Researcher: The target is a peptidase A1 domain-containing protein from Pecora, possibly just one domain of it: MFGGVDHRYYKGELNWIPLIQAGNWIVNVDRISMRRKIIACSGGCEALVDTGTALIKGPRRLVNNIQKLIGTTPQDSKHYVSCSAVKTLPSIIFTINGINYPVPARAYILKDSRGNCYTTFKENTVRTSRETWILGDVFLRLYFSVFDRGNDRIGLARAV

The starting design is a 63-residue minibinder: QDYIEFVFPKRYLPLAKKFLKEILEERKKRGLSESSLYIEFKAYSDDDNGKSFKRRFPKISFS

In silico complex, binder last:
């Protein structure tokens, strides 16, 4: 693709996303997809963008569905998968303000202290009237983020 | 009241410097002082297993 660059990729340009809730870093997410299928956040959802959270968290039912699609085995509050699956599993894509932000398998699968691989999608135990996600370090470590309080917005940029 | 935090993988530090320069230039064009802007940085290091550290950009005041 290099040389015939898809102009939908922003080379160091910030995608500015307005906050939908004053006082908190909450933005709209257009959809969450895998293998070109919407797997969550159909019709939009809220996401808290949180530097104080390590993982990606979401509603129990939707997270469980993601785990089924990945093919994990639950044990001790973690969702285990073969470490070789990192090579074959697709990205999970967050579409935010019209731009795709893929989270590849190498980012959403971690090793525990014994060397076993598990996914980093966790159930959000807080009850809510809306589909609410938390984008923590697993997401934030992949992208350039600007938390702009003066203008109540978050900027996201893909790598140059 | 202007507060900005940059949060990024450490390898993106040049991009953070670029955006900071652009923000300061835009503010200058609008007549806003640098002393009214407070900036923090949080950079993820590949080596510390997802740990982050903050570096506060000192408030620039006109003296």
């Amino acid at each position: 693709m290099f040389g015939g660059v898809d102009h939908r990729y922003y080379k160091g340009e910030l995608n500015w996303i307005p906050l939908i809730q004053a006082g908190n870093w909450i933005v709209n997410v257009d959809r969450i997809s895998m293998r070109r299928k919407i797997i969550a956040c159909s019709g939009g959802c809220e996401a808290l963008v949180d530097t104080g959270t390590a993982l990606i968290k979401g509603p129990r039912r939707l997270v469980n569905n993601i785990q089924k699609l990945i093919g994990t085995t639950p044990q001790d509050s973690k969702h285990y998968v073969s470490c070789s699956a990192v090579k074959t599993l697709p990205s999970i894509i967050f579409t935010i303000n019209g731009i795709n932000y893929p989270v590849p398998a190498r980012a959403y699968i971690l090793k525990d202290s014994r060397g076993n691989c598990y996914t980093t999608f966790k159930e959000n135990t807080v009850r809510t009237s809306r589909e609410t996600w938390i984008l923590g370090d697993v997401f934030l470590r992949l992208y350039f983020s600007v938390f702009d309080r003066g203008n109540d917005r978050i900027g996201l940029a893909r790598a140059v | 009241q202007d507060y900005i935090e940059f949060v990024f993988p450490k390898r993106y530090l040049p991009l953070a410097k670029k955006f900071l320069k652009e923000i300061l230039e835009e503010r200058k064009k609008r007549g806003l002082s640098e002393s009214s802007l407070y900036i923090e940085f949080k950079a993820y290091s590949d080596d510390d297993n997802g740990k982050s550290f903050k570096r506060r950009f000192p408030k620039i005041s006109f003296s």

What does the site look like?

Modeller: The binder's first strand runs along a target strand, making backbone hydrogen bonds to Ser145, Phe147 and Arg149. Its first helix covers target Phe144, and its second strand reaches target Thr51, Asp137 and Arg141. All structures and binding effects here are model predictions, so experiments might show something different.

Researcher: What happens with Phe6→Ser and Val7→Tyr in the binder's first strand?

Modeller: This variant ranks far lower, and the model cannot place it reliably. In the starting design, Phe6 rests on target Phe144 and Val146, and Val7 fits against target Thr51 and Phe147. Serine probably gives up hydrophobic cover, and tyrosine may be too bulky, but either could be responsible. The starting design remains the parent sequence, the one each new variant is built on and compared with.

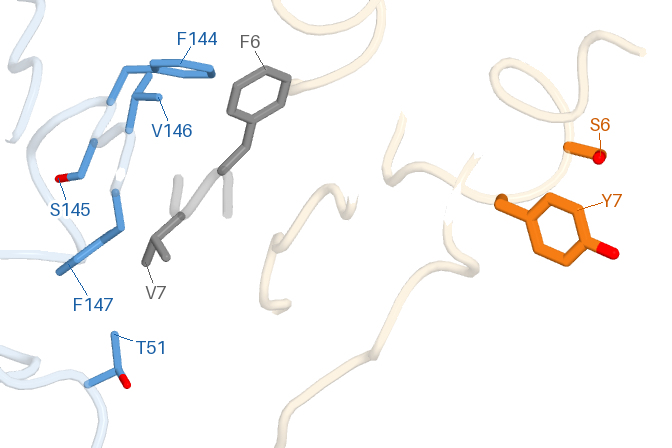
Phe6→Ser and Val7→Tyr, laid onto the earlier design's pose near target Phe144, Val146 and Phe147, with old side chains gray, new ones orange and target residues blue. The close-ups each come from a single predicted structure, whose polar contacts are dashed; some don't hold up in repeat predictions, and the text doesn't count them.

Researcher: And Tyr12→Phe with Phe19→Val, in the first helix?

Modeller: The modelled interface improves, and this becomes the parent sequence. Phe12 keeps the tyrosine's contacts with target Phe144 and Ala159 and adds Arg158 and Val160, so losing the hydroxyl may let the ring settle further onto nonpolar surface. Val19 still meets target Leu14 and Phe144, though no longer Gly12. Binder Pro9 and Leu15 also gain contacts, while Lys42 loses its salt bridge to target Asp137. Neither edit can take the credit alone.

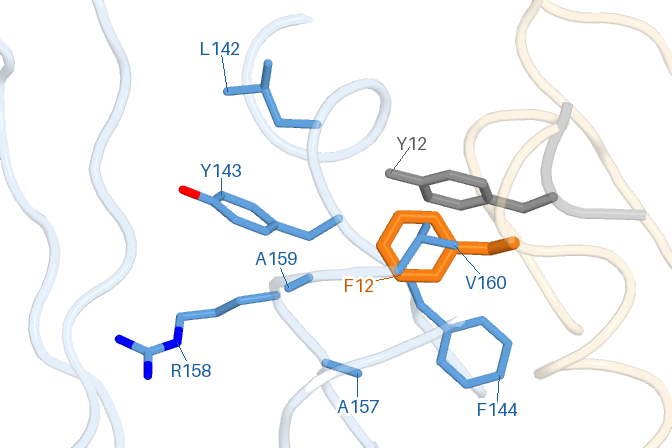
Tyr12→Phe beside target Phe144, Arg158, Ala159 and Val160.

Researcher: What about Tyr3→Glu and Arg30→Gln?

Modeller: The ranking is about the same, so the parent sequence stays. Glu3 loses the ring's packing on target Arg149 but keeps the backbone hydrogen bond, which needs no particular side chain. Arg30 only grazes target Asn151, so little is lost when Gln30 makes no lasting contact.

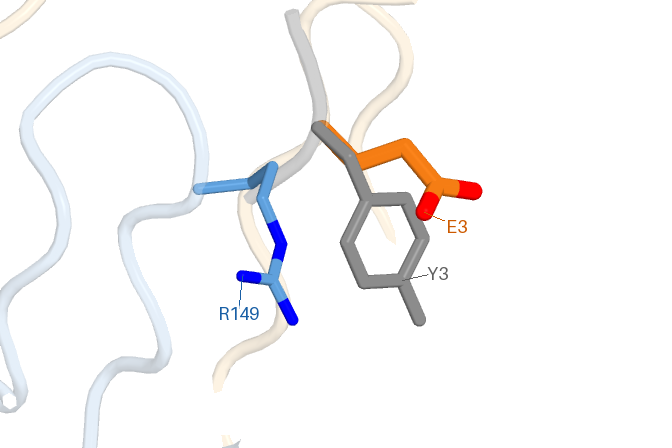
Tyr3→Glu next to target Arg149.

Researcher: Suppose Tyr3→Phe is paired with Ile4→Lys?

Modeller: The variant comes out level in the prediction and is not kept. Phe3 meets target Arg149 as tyrosine does. Ile4 only brushes the target, whereas Lys4 forms a salt bridge with Asp148. Binder Asp2 now lies close to that same acid, and repulsion may offset the gain.

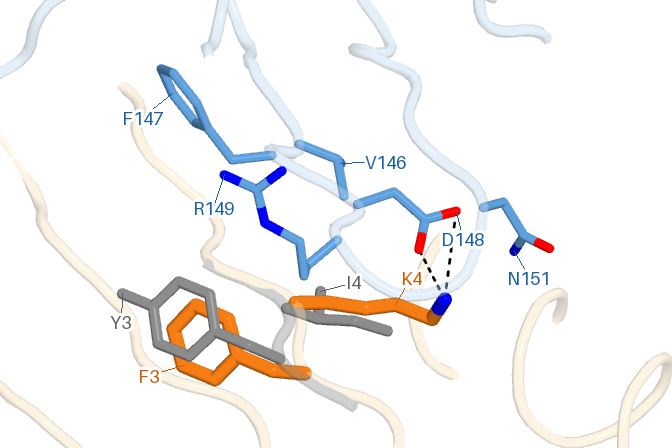
Tyr3→Phe and Ile4→Lys near target Asp148 and Arg149.

Researcher: How do Pro9→Lys and Leu15→Phe fare?

Modeller: They are predicted to bind more weakly, so the parent sequence stands. Pro9 nestles against target Arg141, Leu142 and Tyr143, but lysine keeps only Arg141, a like charge. Phe15 holds target Phe144 and loses Tyr10. Binder Phe12 also comes away from target Phe144 and Arg158, suggesting that the helix sits less snugly.

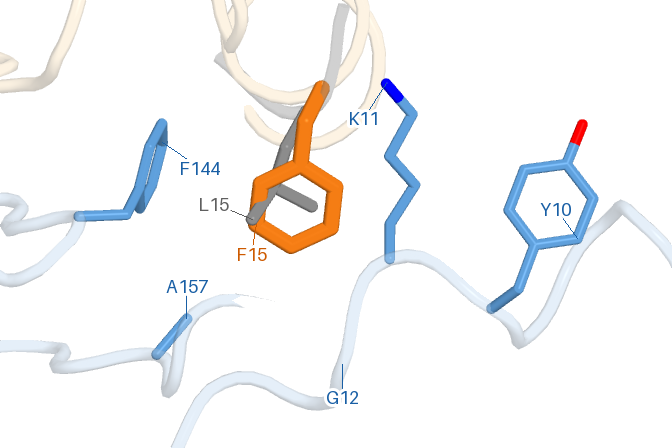
Leu15→Phe near target Tyr10 and Phe144.

Researcher: What do Glu5→Ile and Arg27→Tyr do?

Modeller: This variant comes out ahead in the prediction and becomes the parent sequence. Ile5 retains the backbone hydrogen bond to target Phe147, though not the packing, and its branched side chain generally suits a strand. Arg27 has no stable partner, whereas Tyr27 lies against target Asp148 and Gly150 and hydrogen-bonds to both, the latter through its backbone. Binder Tyr3 also gains target Trp25, and binder Ile23 reaches target Trp16. The new tyrosine is a plausible cause, but the edits arrive together.

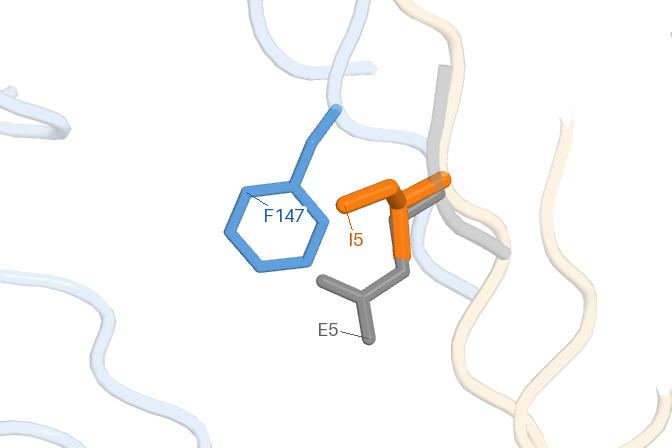
Glu5→Ile alongside target Phe147.

Researcher: And Val19→Phe with Ile23→Arg?

Modeller: The modelled interface deteriorates, and both are dropped. Phe19 adds target Tyr10 to Leu14 and Phe144. Arg23 trades nonpolar packing on target Trp16 for a salt bridge with Asp148, while binder Glu26 loses its own salt bridge to target Arg153. The larger side chains may unsettle the helix more than their new contacts repay.

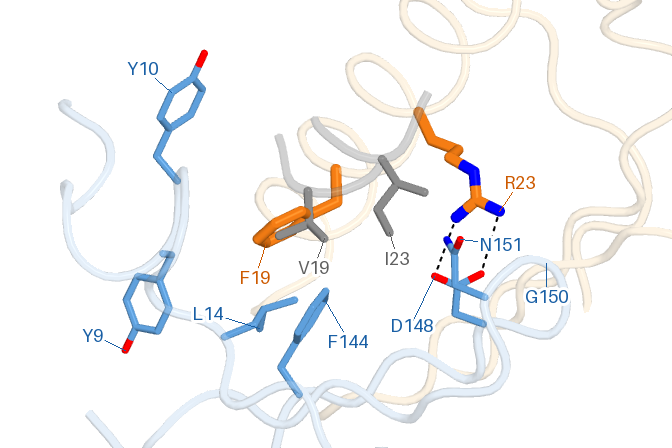
Val19→Phe and Ile23→Arg among target Tyr10, Leu14, Phe144 and Asp148.

Researcher: What does Tyr3→Glu do on this parent sequence, with Ser52→Thr?

Modeller: Predicted binding is essentially unchanged, and neither edit is carried forward. Glu3 still lies against target Trp25 and Arg149 and keeps its backbone bond, so the tyrosine's side-chain hydrogen bonds appear dispensable. Ser52, in a loop, only skims target Leu110 and Arg141, and Thr52 has no persistent contact.

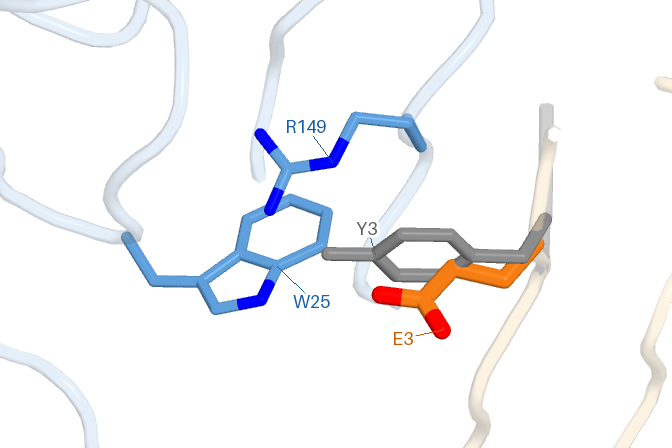
Tyr3→Glu near target Trp25 and Arg149.

Researcher: How about Pro9→Val and Phe12→Val?

Modeller: The pair ranks lower and is set aside. Val9 hardly reaches target Arg141 and loses Leu142 and Tyr143. Val12 touches target Tyr9 in place of the patch spanning Phe144, Arg158, Ala159 and Val160. Being hydrophobic seems insufficient here, since valine has neither proline's shape nor phenylalanine's reach.

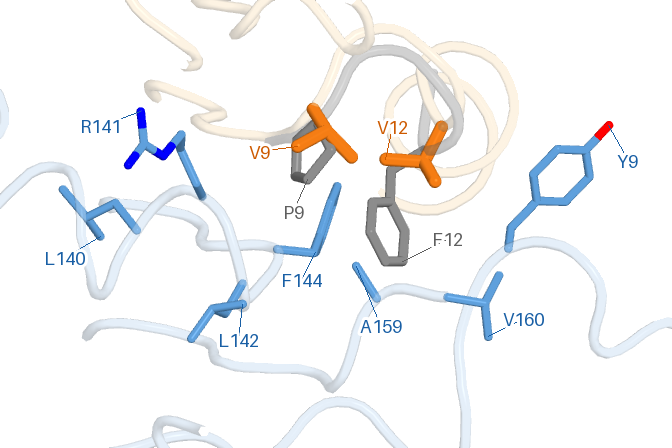
Pro9→Val and Phe12→Val near target Arg141, Phe144, Ala159 and Val160.

Researcher: What of Tyr44→Phe in the second strand, with Phe53→Leu in a loop?

Modeller: The modelled interface holds steady, and the parent sequence is retained. Phe44 loses the hydrogen bond to target Asp137 but still rests on Asp137, Leu140 and Arg141. Leu53 gives up the ring's contacts with target Leu110 and Arg141. Apparently neither that hydroxyl nor that loop contact contributes much.

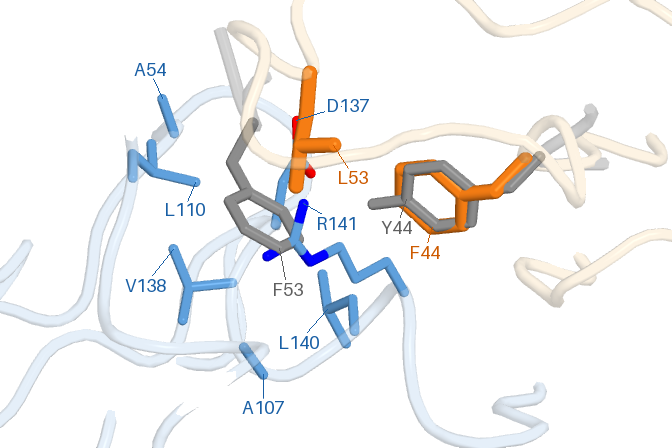
Tyr44→Phe and Phe53→Leu around target Leu110, Asp137, Leu140 and Arg141.

Researcher: And Ile4→Glu together with Pro9→Lys?

Modeller: That variant falls behind in the prediction, so it is not adopted. Glu4 gains a hydrogen bond to the backbone of target Gly150 but puts a negative charge beside Asp148. Lys9 loses proline's packing and only grazes target Arg141. Both charges are plausibly unwelcome, and binder Val7, Phe12 and Ile23 each lose a contact too.

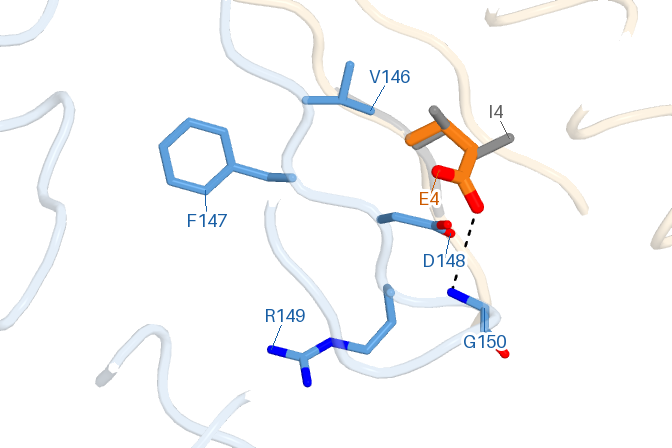
Ile4→Glu near target Asp148 and Gly150.

Researcher: What happens when Val19→Phe comes with Tyr27→Thr?

Modeller: It is predicted to bind more weakly, and the parent sequence stays. The binder shifts, with Phe19 touching target Val5, Tyr10 and Phe144 but leaving Leu14. Thr27 loses the contacts with target Asp148 and Gly150, probably because it is too short. The links from binder Ile23 to target Trp16 and binder Glu26 to target Arg153 also disappear.

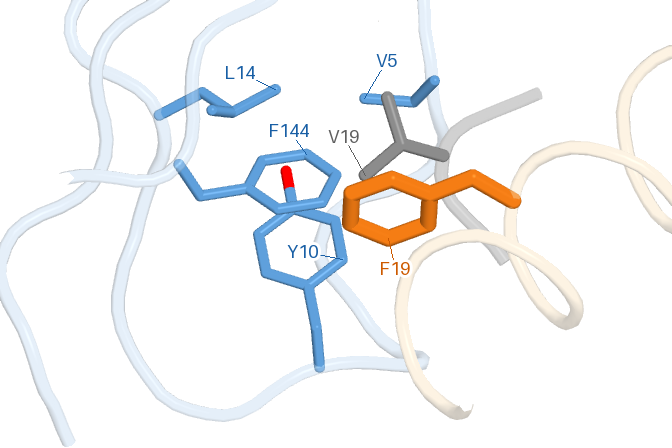
Val19→Phe among target Val5, Tyr10, Leu14 and Phe144.

Researcher: What about Glu26→Phe and Asn49→Ser?

Modeller: These rank lower and are not kept. Phe26 cannot replace the salt bridge to target Arg153 and makes only glancing contact with it and Asn151. Binder Phe12 also slips off target Phe144. Position 49 has no steady target contact either way, so the lost charge pair is the likelier explanation.

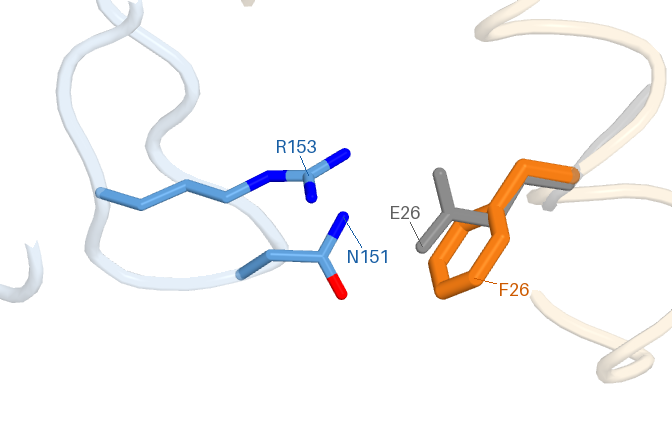
Glu26→Phe beside target Asn151 and Arg153.

Researcher: And Ile5→Val with Tyr27→Phe?

Modeller: The modelled interface deteriorates, leaving the parent sequence in place. Val5 keeps the backbone bond to target Phe147 and adds packing there. Phe27, lacking only the hydroxyl, loses its hold on target Asp148 and Gly150, and binder Ile23 and Glu26 lose their partners as well. This suggests that the hydroxyl anchors this part of the helix, although the edit is not isolated.

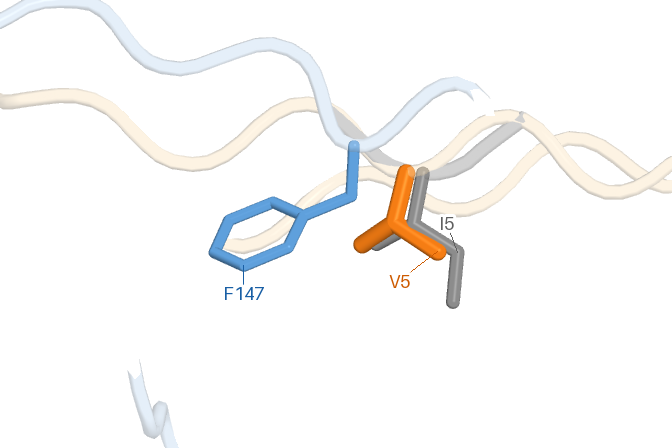
Ile5→Val next to target Phe147.

Researcher: How does the binder do with Phe8→Lys and Lys42→Phe?

Modeller: It comes out far behind in the prediction, and the edits are discarded. Lys8 leaves target Phe144 for Arg141 and Tyr143, the pose moves, and binder Val7, Pro9 and Val19 lose packing. Lys42 has only a faint contact with target Thr51, and Phe42 has no steady one. Putting a charge into the hydrophobic cluster around target Phe144 is the more probable cause.

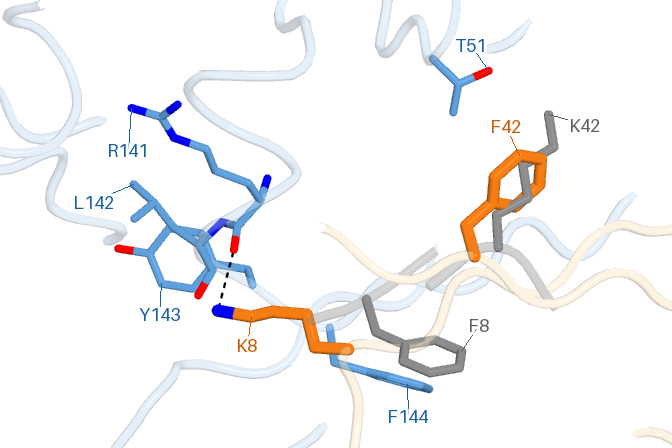
Phe8→Lys and Lys42→Phe near target Thr51, Arg141, Tyr143 and Phe144.

Researcher: And Phe8→Tyr with Arg55→Leu?

Modeller: The variant ranks about equally, so the parent sequence stays. Tyr8 sits on target Phe144 as phenylalanine does, which fits a preference for a ring there. Position 55 has no lasting target contact with either side chain.

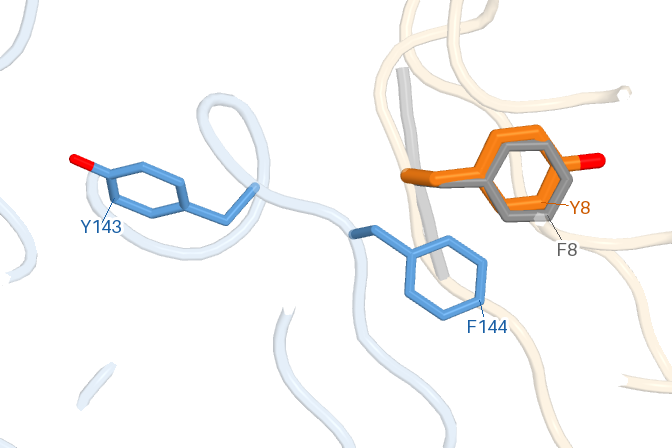
Phe8→Tyr beside target Tyr143 and Phe144.

Researcher: Which design is best overall?

Modeller: The one carrying Glu5→Ile, Tyr12→Phe, Phe19→Val and Arg27→Tyr, which ranks higher than the start and has a confidently predicted interface: QDYIIFVFPKRFLPLAKKVLKEILEEYKKRGLSESSLYIEFKAYSDDDNGKSFKRRFPKISFS

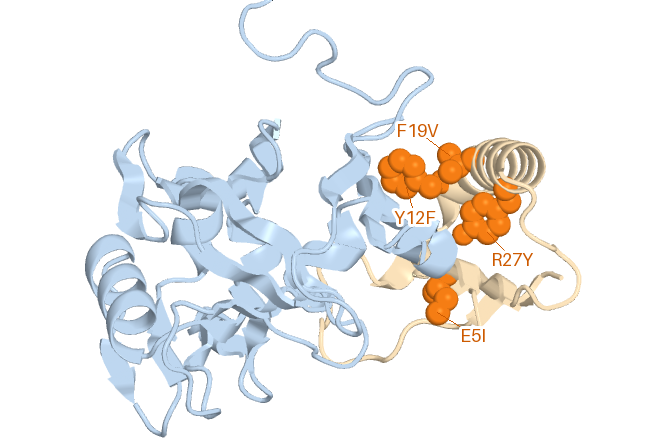
The whole final complex, with the target pale blue, the binder pale orange and side chains that differ from the start as orange spheres.

Researcher: So what does this target want from a binder?

Modeller: The predictions favor a strand paired with target Ser145, Phe147 and Arg149, and a hydrophobic cluster around target Phe144. On the binder, that means Phe6, a compact Val7, an aromatic ring at 8, Pro9 and Phe12, with moderately sized aliphatic residues at 15, 19 and 23. Further along the helix, they favor an acid at 26 facing target Arg153 and tyrosine at 27 bonding to target Asp148 and Gly150. Binder positions 3 and 53 look tolerant, and 44 accepts phenylalanine as well as tyrosine.

Since the edits come in pairs, these preferences are inferences. The predictions argue against lysine at 8 or 9, an acid at 4 beside target Asp148, shrinking the rings at 6 or 12, adding bulk at 7, 15 or 19, and removing the hydroxyl at 27.